# Fitting a nanobody to a charged sheet

A binder that lands on a charged protein surface has to displace water from groups that are comfortable in it, then offer them suitable partners in return. This site, on an N-acetyltransferase from Pedobacter, posed that problem on a set of strands where acids and lysines lay beside greasy and aromatic side chains.

The target sequence: MIEVRFENNIAPVAFNLYDGGSKIGEMIVEITDGNLKVYHTEIDENQEGKGYAKKLMDAMINHCRTESLKVIPLCTYVALQFKRHPDVYNDIWNKDIKPSF

The starting nanobody (VHH): QVQLQESGGGLVEAGGSLRLSCLGSGLFLRLIFTGWFRQAPGKEREFVASIFGIGGGTNYADSVKGRFTISRDNAKNTVYLQMSSLKPEDTAVYYCAGYLGLHEMVWGQGTQVTVSS

A model of the two together, with the target as the first chain:
Amino acid sequence: MIEVRFENNIAPVAFNLYDGGSKIGEMIVEITDGNLKVYHTEIDENQEGKGYAKKLMDAMINHCRTESLKVIPLCTYVALQFKRHPDVYNDIWNKDIKPSF
Amino acid sequence: QVQLQESGGGLVEAGGSLRLSCLGSGLFLRLIFTGWFRQAPGKEREFVASIFGIGGGTNYADSVKGRFTISRDNAKNTVYLQMSSLKPEDTAVYYCAGYLGLHEMVWGQGTQVTVSS
């Protein structure tokens, strides 16, 4: 069963993607001052191309909307999704803080 | 490939200070985070502090907050752990670790810190 868990009881804080008991992906984050910074998004090499990065993205976005957090995209995956789909993500994209990449 | 080498460990009296260094080589600047872990005899390895490559965000274990400071110098490929107000319970082997991604954690060989009363 494919599921995303938000795991904030150990460092680093992450949305983790599981296939049954196996962790196959992650989105590493930090939550401070009403913002969620996304540092890294990765899917296991043998699991790529199955839409799993989007599952992590959707879980993160739903969490941020529920908790009234703005997103700072410090990883290229999330930054690219925001740039490609501004009408979908404008409500939560913190554009006042620019990544240095 | 990333290789990590710790230095700066030693014997220090309680209340003293020590600065650990973690020198990186290879793909050091690609590490998502770099951090310090420690292992006392008979105990599990535990998290001490970390610093993210982008943005420089830091995290600390509750037991070291306010006493230890992690920092990084990208020009020198080095991460530092400044330890102050040292206690005997800080005695451990301190390991530098770097996270390259899912399933890719690299470790240094460790440096001994001994805090005497």

Structures and binding effects alike were computed, not measured. Numbering runs sequentially along each chain and follows no antibody scheme.

At the start, the binder's CDR1 loop touched target Pro12 and His40, and CDR2 covered target Ile28, Tyr39 and Leu74. CDR3 lay across a patch that included target Lys23, Glu26, Glu42 and Asp44. A script chose the mutations and applied them to the best design so far, called the baseline.

## 1. T58D

In a word, the prediction for T58D was worse. Binder position 58, in CDR2, only grazed target Glu30 before and after. Nearby, binder Gly57 gained a backbone hydrogen bond to that glutamate, while binder Ile54 came off target Leu74. The lost hydrophobic contact may have been the cost.

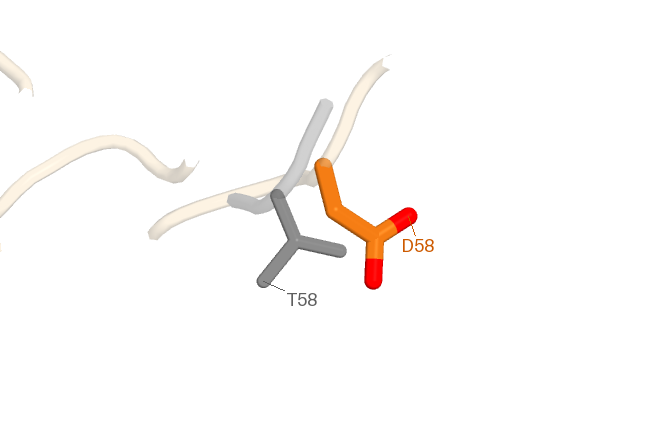
T58D, with the old side chain gray and the new one orange; target residues, otherwise blue, are too distant to appear. Only one of the repeated predictions is pictured each time, with dashes for its possible hydrogen bonds; some don't hold up in repeat predictions, and the text doesn't count them.

## 2. F52L and G57S

This variant was predicted to associate far less readily than the baseline. In CDR2, Phe52 had rested against target Ile28 and Tyr39, and Gly57 had skimmed target Glu30 and Tyr39. The mutant could not be placed reliably, so its contacts offered no way to divide the blame.

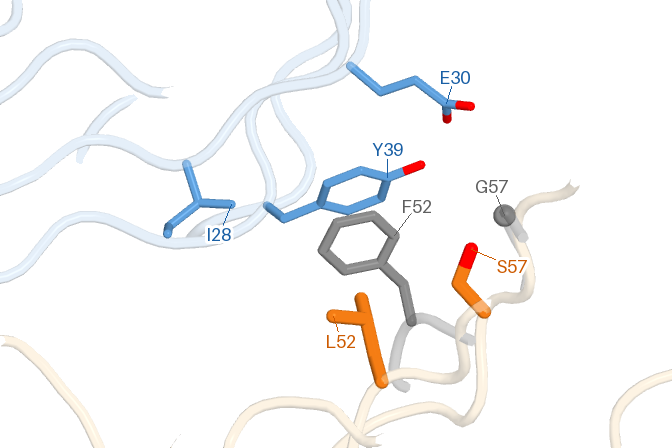
F52L and G57S, with target Ile28, Glu30 and Tyr39.

## 3. E104R

The computed call on E104R was better, and it became the baseline. Glu104 in CDR3 had no steady partner, whereas arginine formed a salt bridge with target Glu42. Binder Leu102 left target Lys23 and Ile24 and moved its backbone hydrogen bond from target Glu42 to Glu26, while binder Phe52 picked up target Glu30. On so acidic a surface, removing a negative charge may have mattered as much as adding the bridge.

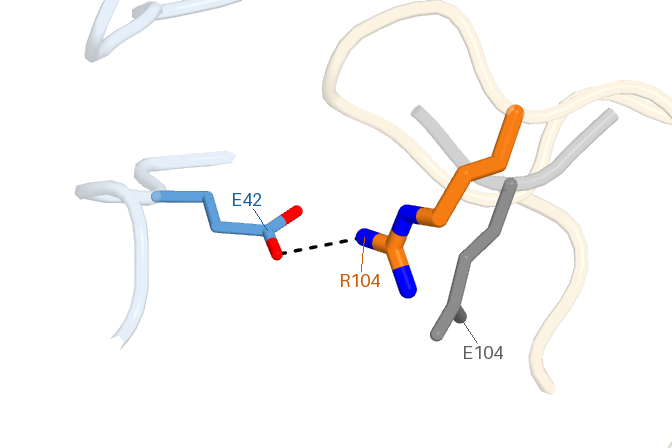
E104R, with target Glu42.

## 4. G55D and H103D

Predicted affinity was higher with this pair, and both were carried forward. Gly55 in CDR2 had hardly reached target Lys37. Aspartate formed a salt bridge with it, hydrogen-bonded to target Tyr39, and nestled against that ring and target Leu74.

In CDR3, Asp103 kept histidine's contact with target Lys23 and added a salt bridge, though it sat near the like-charged target Glu26. Binder Phe52 let go of target Glu30. Pairing the lysines plausibly helped, but neither mutation was tested alone.

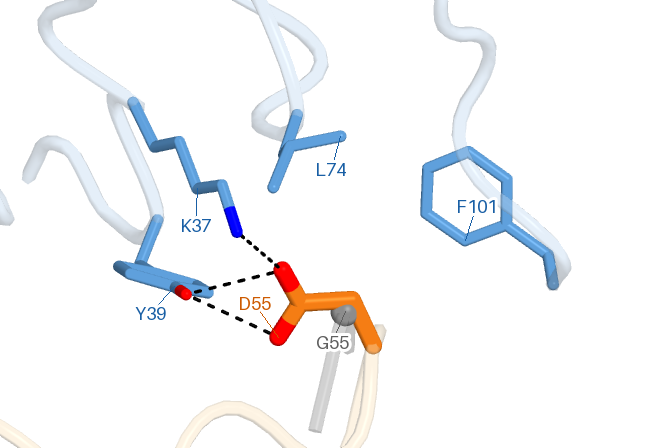
G55D, with target Lys37, Tyr39, Leu74 and Phe101.

## 5. L29S and M105W

Together these stabilized the modelled complex, and both joined the baseline. Position 29 in CDR1 had no lasting target contact in either form. Neither had Met105 in CDR3, but tryptophan reached target Pro12, as binder Tyr99 now did too. Binder Asn59 also gained a hydrogen bond to target Glu30. Aromatic faces sit well on proline rings, which suggests a role for the tryptophan without excluding one for L29S.

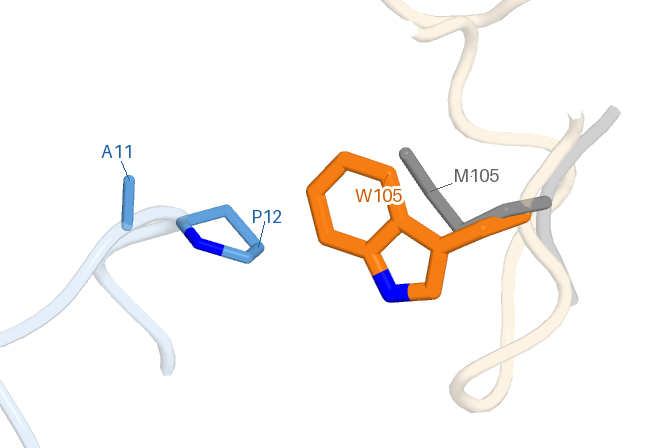
M105W, with target Ala11 and Pro12.

## 6. D55Y and G101A

Summed up briefly, this pair was predicted to be far worse. Binder Tyr55 touched target Leu74 and Pro99 and hydrogen-bonded to the backbone of target Ser100, but gave up aspartate's links to target Lys37 and Tyr39. Binder Asn59 lost its hydrogen bond too. In CDR3, Ala101 only brushed target Glu26, His40 and Glu42, as glycine had. The lost polar contacts were a likely cause, although the alanine may have contributed.

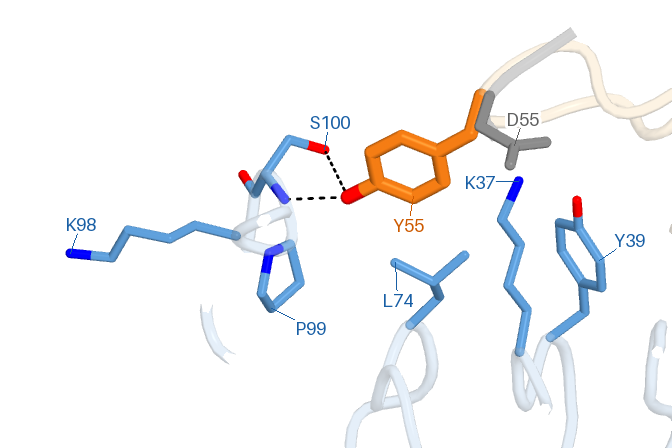
D55Y, with target Lys37, Tyr39, Leu74, Pro99 and Ser100.

## 7. I54R

The I54R variant was expected to associate about as readily as the baseline, which stayed in place. This CDR2 position traded side-chain packing against target Leu74 for a hydrogen bond to its backbone, plus contact with target Tyr39 and Phe101. The exchange appeared roughly even.

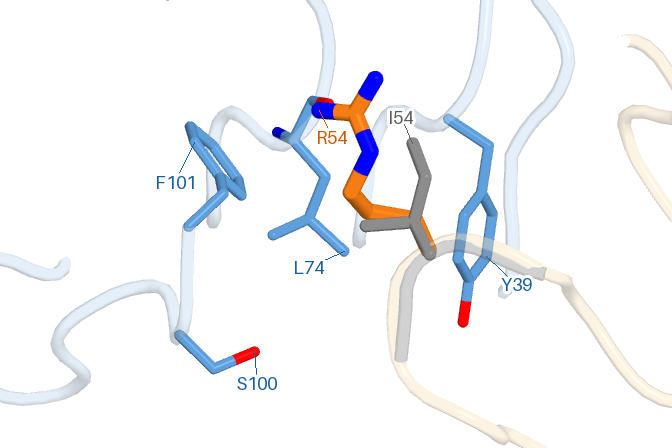
I54R, with target Tyr39, Leu74, Ser100 and Phe101.

## 8. F52D and G101Q

The computed verdict on this pair was far worse. No trustworthy arrangement emerged, leaving the new contacts unknown. Replacing the binder's ring beside target Ile28 and Tyr39 with a charge was plausibly costly, but glutamine may also have crowded the spot where binder Gly101 approached target Glu26, His40 and Glu42.

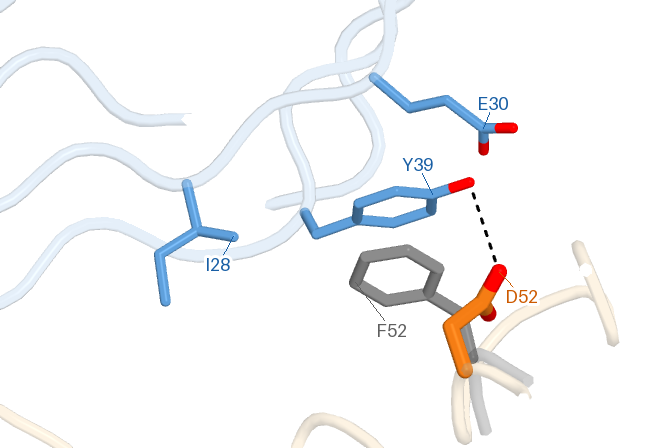
F52D, with target Ile28, Glu30 and Tyr39.

## 9. G101K

Predicted affinity with G101K was similar to the baseline's, and it was not kept. Where glycine had made only glancing contact, binder Lys101 lay against target Glu42 and formed a salt bridge. Binder Arg104 lost its own bridge to that residue, so one cation seemingly just replaced another.

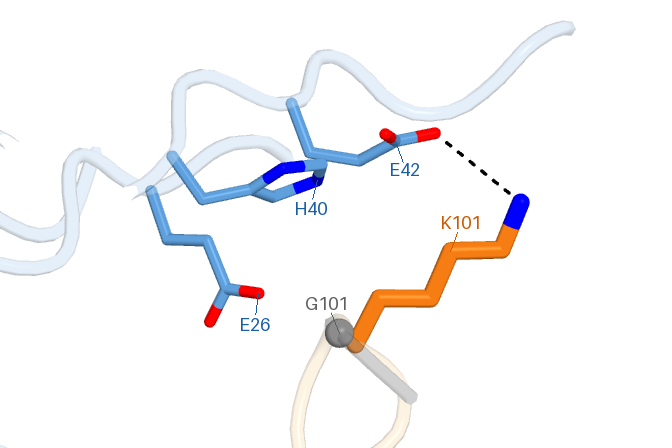
G101K, with target Glu26, His40 and Glu42.

## 10. F33M and R104T

These left the modelled complex about as stable as before, and the baseline stood. Met33 in CDR1 preserved phenylalanine's contact with target Pro12, while binder Thr104 abandoned the bridge to target Glu42. Unless methionine compensated, that bridge was worth little, which would fit E104R having helped mainly by removing an acid.

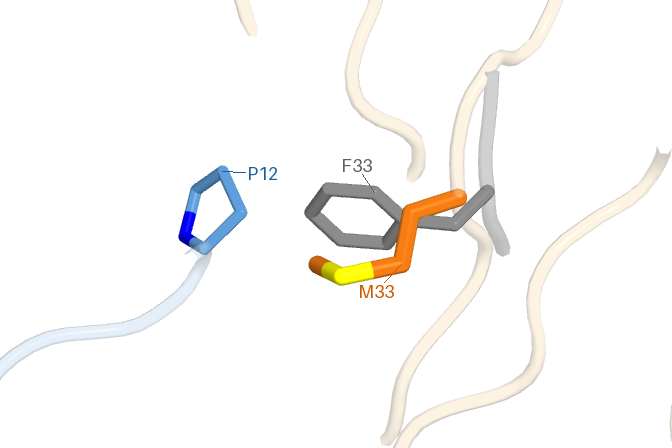
F33M, with target Pro12.

## 11. N59D and Y99F

One word covered this prediction: worse. In CDR2, Asp59 replaced a hydrogen bond to target Glu30 with a nearby like charge. In CDR3, Phe99 still touched target Pro12, Glu26 and Ile28, but lacked the hydroxyl to bond with that glutamate. Binder Asp103 also eased away from target Lys23 and Glu26. Each mutation took a hydrogen-bond donor from a target acid, and either could have hurt.

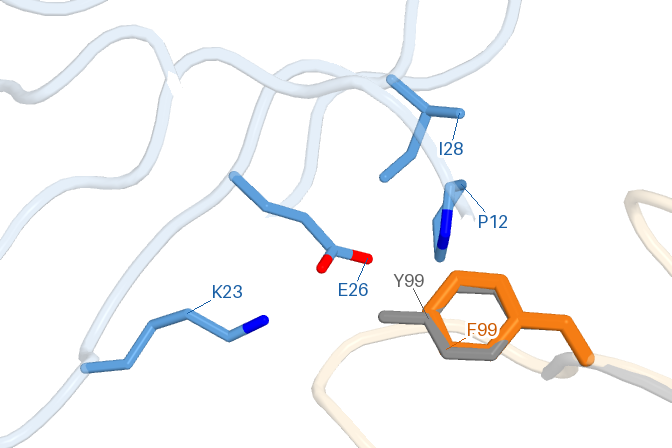
Y99F, with target Pro12, Lys23, Glu26 and Ile28.

## 12. F52L

With F52L alone, the binder was predicted to associate far less readily. Leucine retained contact with target Tyr39 but no longer reached target Ile28, and binder Asn59 lost its bond to target Glu30. The broad phenyl ring apparently spanned a patch that leucine could not. This mutation could by itself have accounted for design 2.

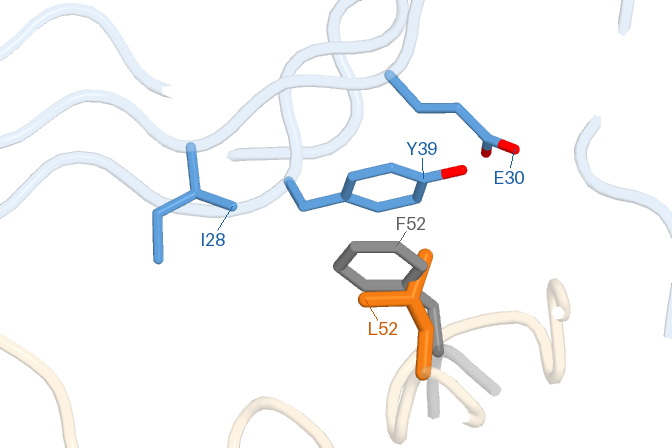
F52L, with target Ile28, Glu30 and Tyr39.

## 13. N59G

The call on N59G was no real predicted difference, so asparagine stayed. Binder Gly59 scarcely met target Glu30, and the hydrogen bond was gone. That bond therefore looked dispensable, pointing to charge repulsion or the missing tyrosine hydroxyl as the trouble in design 11.

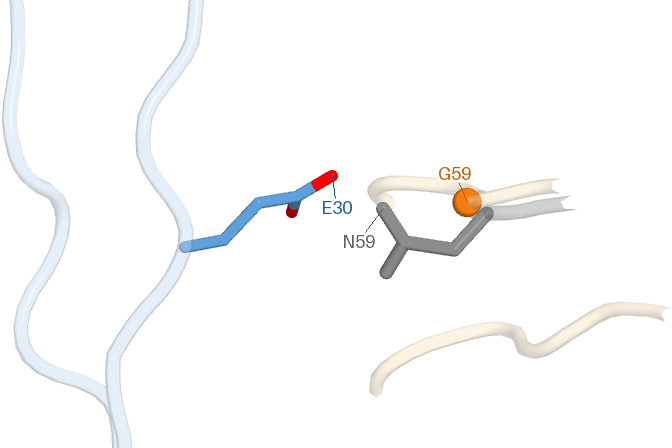
N59G, with target Glu30.

## 14. F52S and L102F

Predicted affinity for this variant was lower than the baseline's. Binder Ser52 held on to target Tyr39 but lost target Ile28, and binder Asn59's hydrogen bond disappeared again. In CDR3, Phe102 kept leucine's contacts and added target Lys23 and Ile24. The drop was smaller than with F52L, perhaps thanks to that wider coverage, though neither mutation was isolated.

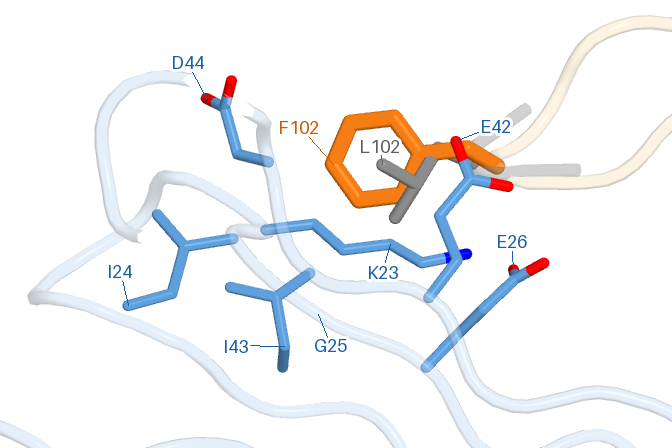
L102F, with target Lys23, Ile24, Gly25, Glu26, Glu42 and Asp44.

## 15. I32Y

I32Y destabilized the modelled complex. Ile32 in CDR1 had leaned on target His40, and tyrosine did the same while adding a hydrogen bond to it. The contacts did not explain the decline.

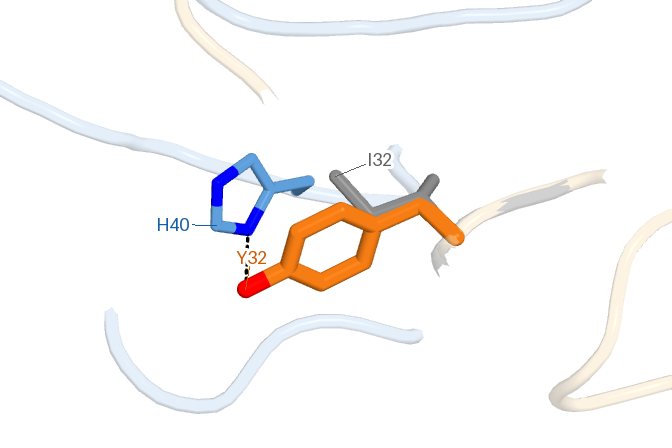
I32Y, with target His40.

## 16. D103S

In a word, D103S was predicted to be neutral, and it was not adopted. Binder Ser103 replaced the packing and salt bridge at target Lys23 with a hydrogen bond, and removed the like charge near target Glu26. Lost attraction and relieved repulsion may have cancelled.

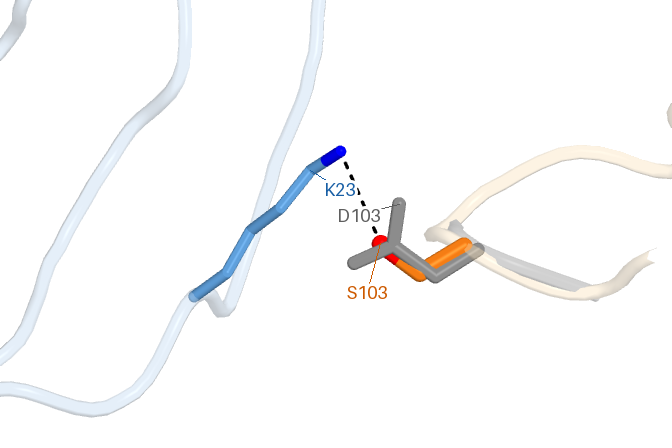
D103S, with target Lys23.

## What this target wants from a binder

Design 5 was the best overall, carrying L29S, G55D, H103D, E104R and M105W. It was predicted to bind far better than the starting nanobody, with a confidently modelled interface.

Its sequence: QVQLQESGGGLVEAGGSLRLSCLGSGLFSRLIFTGWFRQAPGKEREFVASIFGIDGGTNYADSVKGRFTISRDNAKNTVYLQMSSLKPEDTAVYYCAGYLGLDRWVWGQGTQVTVSS

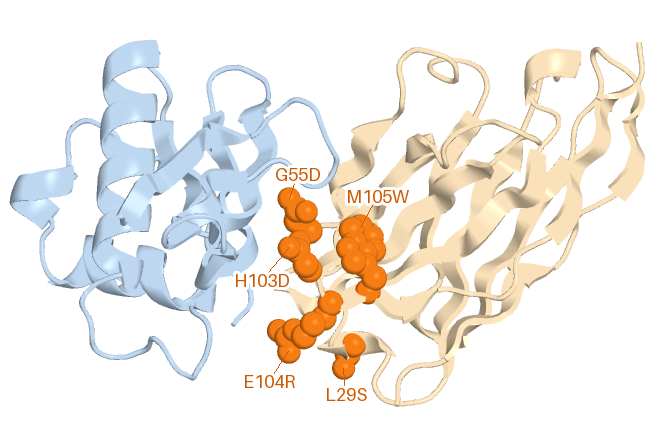
The final complex, with the target pale blue, the binder pale orange and side chains that differ from the start as orange spheres.

The predictions most clearly favored phenylalanine at binder position 52, spanning target Ile28 and Tyr39. With less certainty, because the mutations came in pairs, they favored binder Asp55 beside target Lys37 and Tyr39, binder Tyr99 bonding to target Glu26, and binder Trp105 against target Pro12.

Other binder positions looked more forgiving. Position 54 accepted arginine, 59 glycine, 101 lysine and 103 serine, while Met33 and Thr104 were tolerated together. The predictions argued against shrinking binder Phe52, swapping binder Ile32 for tyrosine, and placing acids at binder positions 58, 104 and possibly 59. Added negative charge fared best where a target lysine was there to meet it.